User: How does this nanobody sit on its target, small ribosomal subunit protein uS8 from Desulfurococcus amylolyticus?

Target: MVVMDTLANALSAIYNAEIRAKKEVVVWPASKLTLNVLKVLQREGYIGEFEYIDDGRWGKIKIQLLGRINKIGVIKPRYPVKHRELAEFPEWLKRYLPAYNIGVIIVSTPYGVLSHKEAVEKQTGGVLLAYCY

Starting binder: EVQLVESGGGLVQTGDSLRLSCAASGSIFNINFEAWFRQAPGKQRELVARVFSDGTTNYADFAKVRFTISRDTAKQTVYLQMSSLRPEDTAVYYCAVFTKRPPYWGQGTQVTVSS

Reply: All structures and binding effects here are computed rather than measured. Numbering is sequential along each chain, not by an antibody scheme.

The binder's framework, including Phe37, Glu46 and Leu47, lies against the target loop from Pro98 to Ile102. CDR1 meets target Asn70 and Ile102, CDR2 gathers around target Arg68, and CDR3 reaches target Ile19, Pro98 and Tyr133. Each step is compared with the reference, the best design so far.

User: True or false: relative to the starting design, F98I would favor binding.

Reply: False; it is predicted to disfavor binding strongly. Binder Phe98, in CDR3, rests against target Asn70, Pro98 and Tyr133. With isoleucine, no reliable binding arrangement emerges, perhaps because a branched chain cannot replace a flat ring there.

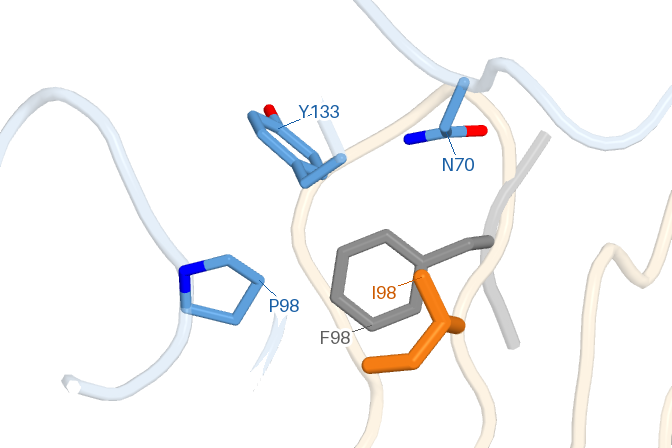
F98I beside target Asn70, Pro98 and Tyr133, with the old side chain gray, the new one orange and target residues blue. Each close-up shows one of several predicted models, with close polar atoms joined by dashes; the text goes by what most predictions agree on, which may be fewer bonds.

User: Would T56R disrupt binding?

Reply: No, predicted binding looks undisturbed. Binder Thr56, in CDR2, hydrogen-bonds to target Arg68. Arginine still touches that residue but brings a like charge close, and binder Phe52 loses its contact with it. These contacts don't explain the tolerance. Thr56 stays.

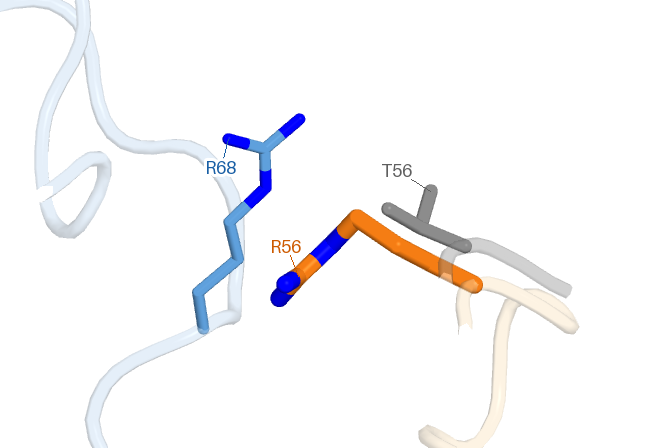
T56R beside target Arg68.

User: Does T56D favor binding or disfavor it?

Reply: Neither, the predictions suggest. Aspartate trades the hydrogen bond for a salt bridge with target Arg68. Binder Asp54 already pairs with that arginine, so another acid may add little. The reference is unchanged.

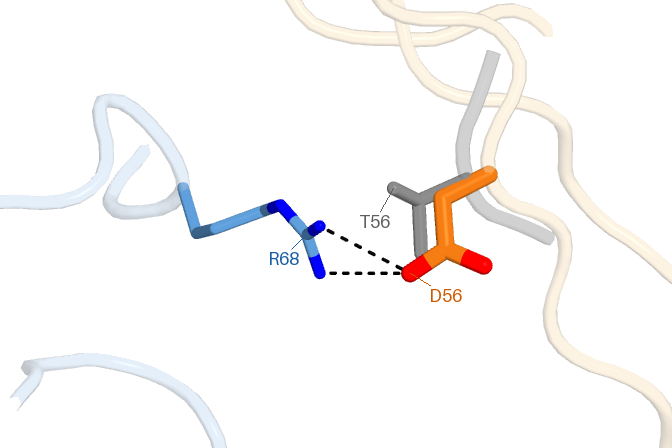
T56D beside target Arg68.

User: Evaluate how F98V affects this binder.

Reply: It probably underperforms the reference by a wide margin. The binder has no dependable placement, and valine may be too short to span target Asn70, Pro98 and Tyr133 as the ring does.

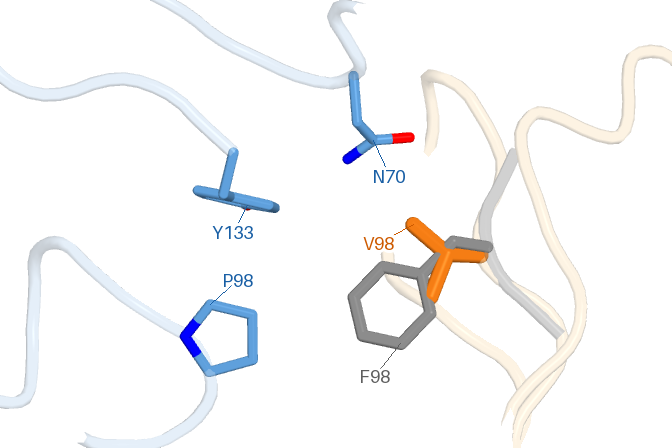
F98V, laid onto the earlier design's pose, beside target Asn70, Pro98 and Tyr133.

User: True or false: R50I would favor binding.

Reply: False; modelled binding is far worse. Binder Arg50, in CDR2, hydrogen-bonds to target Tyr46 and leans on Ile102. Isoleucine leaves the complex uncertain, plausibly because it lacks both the reach and the polar tip.

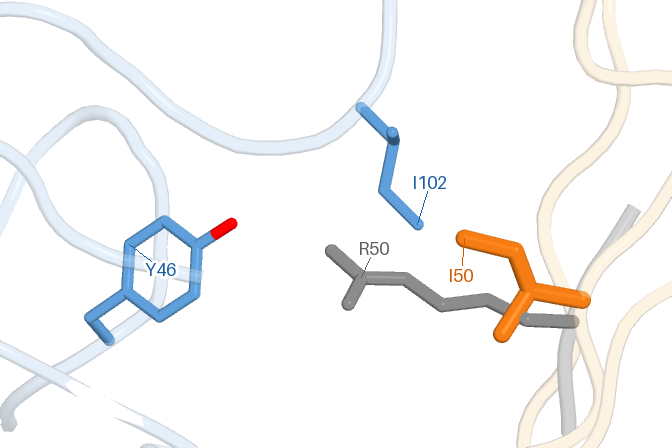
R50I beside target Tyr46 and Ile102.

User: Would K100I disrupt binding?

Reply: No, computed binding is about the same. In CDR3, isoleucine keeps lysine's contact with target Ile19 but loses its hydrogen bond to the target's Ile69 backbone. A new hydrogen bond from binder Gln44 to target Lys94 may compensate. The change is not kept.

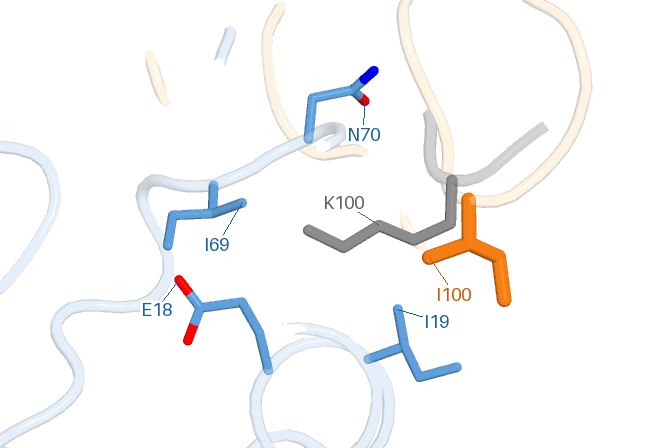
K100I beside target Glu18, Ile19, Ile69 and Asn70.

User: Does N32Y favor binding or disfavor it?

Reply: It is predicted to disfavor it. Binder Asn32, in CDR1, hydrogen-bonds to target Asn70. Tyrosine bonds to the target's Ile69 backbone instead and touches both residues, while binder Phe52 and Thr56 lose their packing against target Arg68. The bulkier ring may nudge CDR2 out of place.

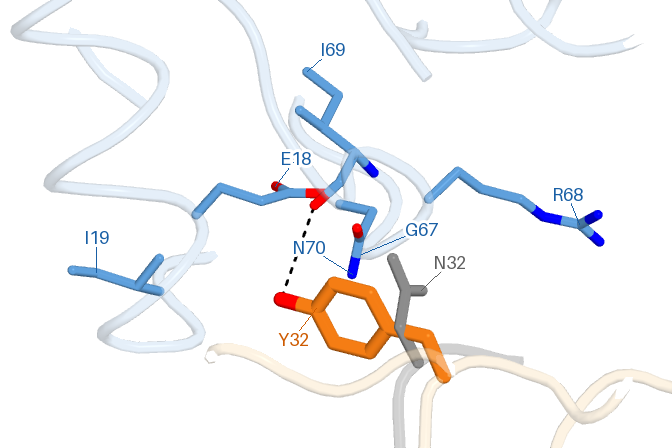
N32Y beside target Arg68, Ile69 and Asn70.

User: Evaluate F33V against the reference.

Reply: It probably falls far short. Binder Phe33, in CDR1, lies across target Asn70 and Ile102. Valine yields no trustworthy docking, which suggests it is too small to bridge them.

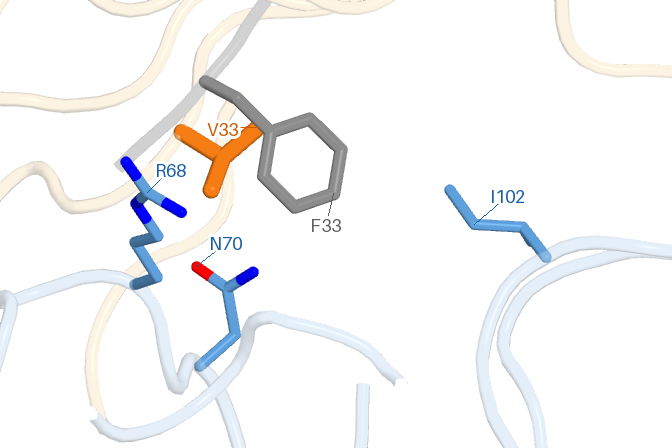
F33V beside target Arg68, Asn70 and Ile102.

User: True or false: F98A would favor binding.

Reply: False; binding is expected to suffer greatly. Alanine removes the ring that meets target Asn70, Pro98 and Tyr133, presumably leaving a gap, and the binder finds no convincing position.

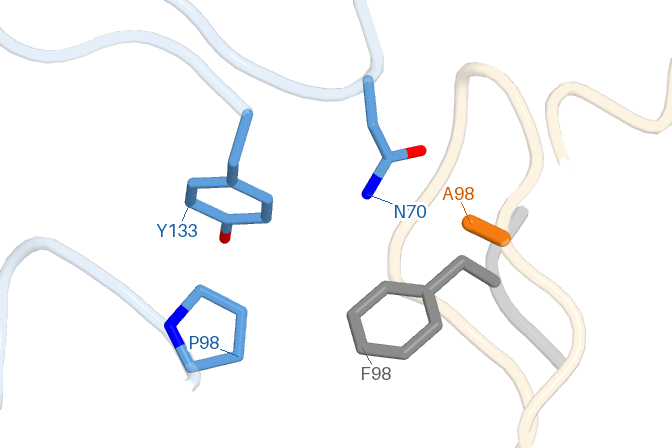
F98A beside target Asn70, Pro98 and Tyr133.

User: Would F52H disrupt binding?

Reply: No, it enhances predicted binding and becomes the reference. Histidine at this CDR2 position lies against target Arg68, as phenylalanine does. Elsewhere, binder Asn32 and Thr56 lose packing against target Asn70 and Arg68, respectively. A smaller, more polar ring may suit the charged neighbor, but the contacts don't explain the gain.

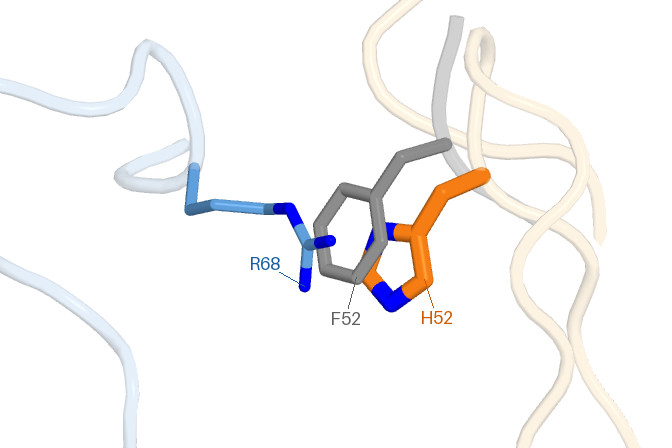
F52H beside target Arg68.

User: Does K100R favor binding or disfavor it?

Reply: It favors it in the predictions, and is carried forward with F52H. In the reference, binder Lys100 forms a salt bridge with target Glu18, touches Ile19 and bonds to the Ile69 backbone. Arginine keeps all this, bonds to the target's Gly67 backbone and rests on Asn70, while its own backbone bonds to target Tyr15 and Asn70.

Binder Asn32 and Phe33 also regain packing against target Asn70, and binder Arg50 regains its bond to target Tyr46. Arginine's broad tip can donate hydrogen bonds in several directions, which may seat the whole interface better.

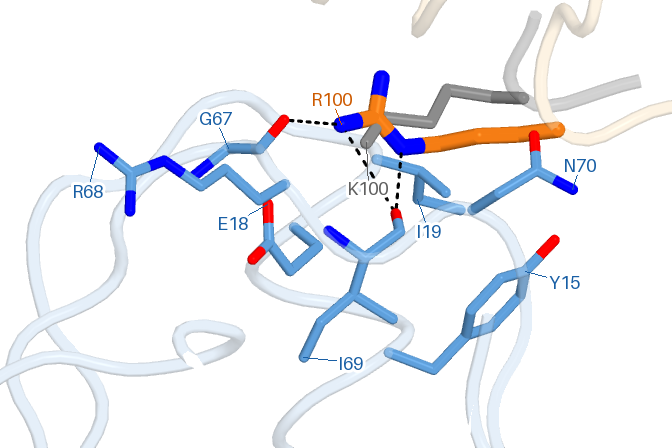
K100R among target Tyr15, Glu18, Ile19, Gly67, Ile69 and Asn70.

User: Evaluate how R100S affects this binder.

Reply: It probably underperforms the reference badly. The arginine's network gives way to a bond from serine's backbone to target Lys71, although binder Asn32 gains a hydrogen bond to target Asn70. Serine has no charge for target Glu18 and seems too short to reach Ile19.

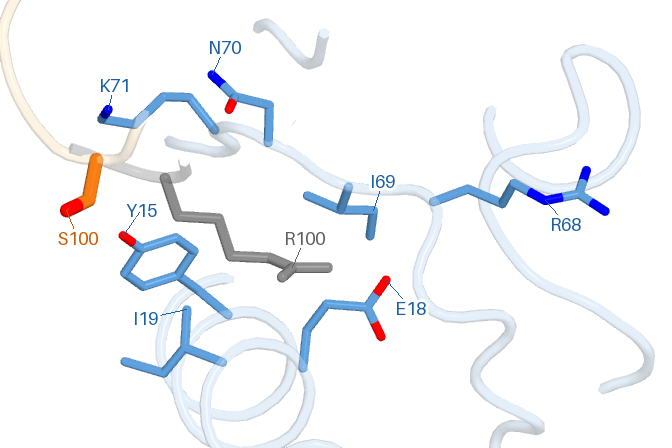
R100S among target Tyr15, Glu18, Ile19, Asn70 and Lys71.

User: True or false: relative to the reference, F98W would favor binding.

Reply: False; a large loss is predicted, with no well-defined complex. Tryptophan is aromatic, but its double ring may be too big for the space phenylalanine fills between target Asn70, Pro98 and Tyr133.

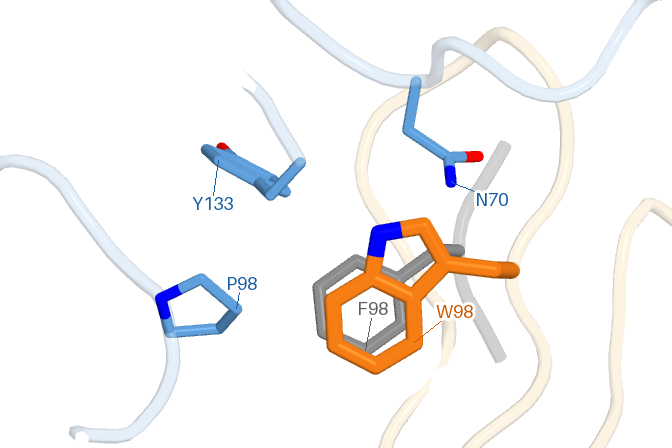
F98W beside target Asn70, Pro98 and Tyr133.

User: Would F98L disrupt binding?

Reply: Yes, modelled binding is severely disrupted, and the binder's placement becomes unreliable. Leucine is hydrophobic and fairly close to phenylalanine in size, so the fit against target Asn70, Pro98 and Tyr133 appears to depend on shape as well.

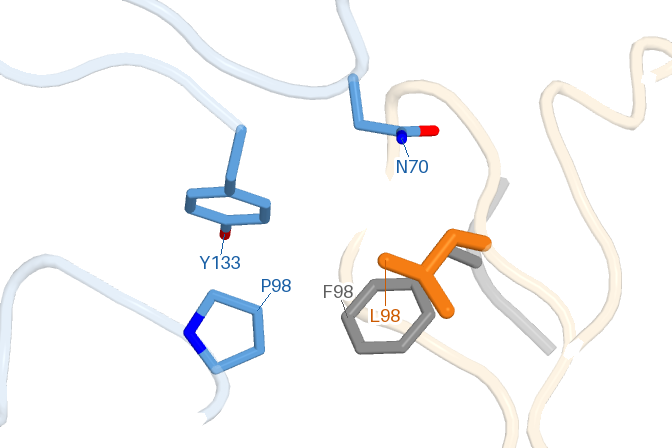
F98L beside target Asn70, Pro98 and Tyr133.

User: Does F29S favor binding or disfavor it?

Reply: It is predicted to favor it, and joins the reference. Neither phenylalanine nor serine at this CDR1 position makes lasting contact with the target, so contacts offer no explanation. An indirect effect on the loop's shape is possible.

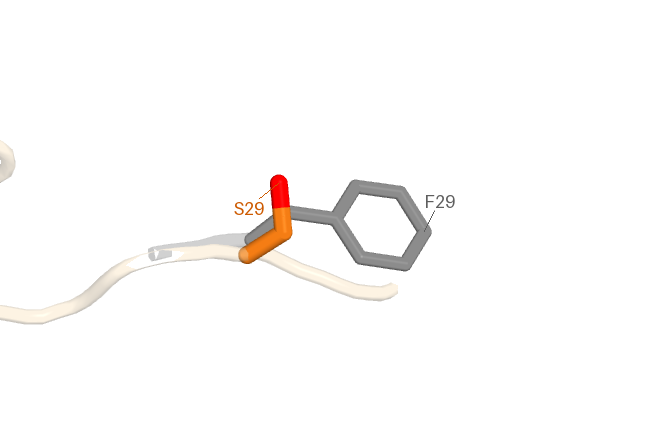
F29S, with no target residue close enough to be drawn.

User: Evaluate R100Y against the reference.

Reply: It probably underperforms. The binder's tyrosine keeps the backbone bonds to target Tyr15 and Asn70 and lies against Ile19, Ile69 and Asn70. It loses the salt bridge to target Glu18 and the bonds to the Gly67 and Ile69 backbones.

Binder Asn32 also trades its bonds to the target's Gly67 and Asn70 backbones for one to the Asn70 side chain, and binder Phe33 leaves target Tyr133. Packing apparently replaces only part of what arginine supplies, so Arg100 stays.

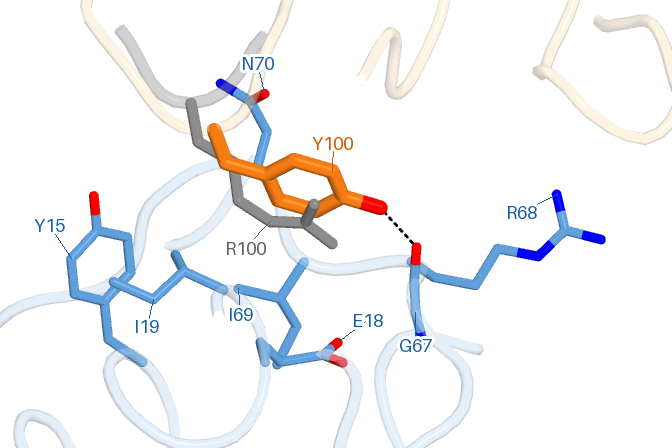
R100Y among target Tyr15, Glu18, Ile19, Gly67, Ile69 and Asn70.

User: Which design comes out best, and what does this target want from a binder?

Reply: The best carries F29S/F52H/K100R. It is predicted to bind far better than the start, with a confidently modelled interface.

Final binder: EVQLVESGGGLVQTGDSLRLSCAASGSISNINFEAWFRQAPGKQRELVARVHSDGTTNYADFAKVRFTISRDTAKQTVYLQMSSLRPEDTAVYYCAVFTRRPPYWGQGTQVTVSS

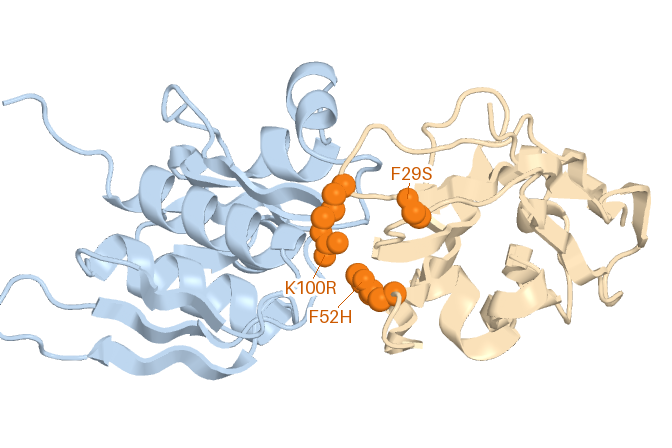
The whole final complex, with the target pale blue, the binder pale orange and the side chains changed by F29S/F52H/K100R as orange spheres.

The predictions favor phenylalanine at binder position 98, against target Asn70, Pro98 and Tyr133. They also favor keeping binder Phe33 across target Asn70 and Ile102, and binder Arg50 reaching target Tyr46. At binder position 100, arginine does best of those tried, pairing with target Glu18 and bonding to the nearby loop backbone.

Histidine is preferred to phenylalanine at binder position 52, as is serine at 29, though neither has a clear contact explanation. Binder position 56 tolerates either charge without benefit. The framework contacts with target Pro98 to Ile102 persist, but no step tests them.

The changes to avoid in the binder, on these predictions, are aliphatic residues or tryptophan at 98, valine at 33, isoleucine at 50, bulky tyrosine at 32, and serine or tyrosine in place of Arg100.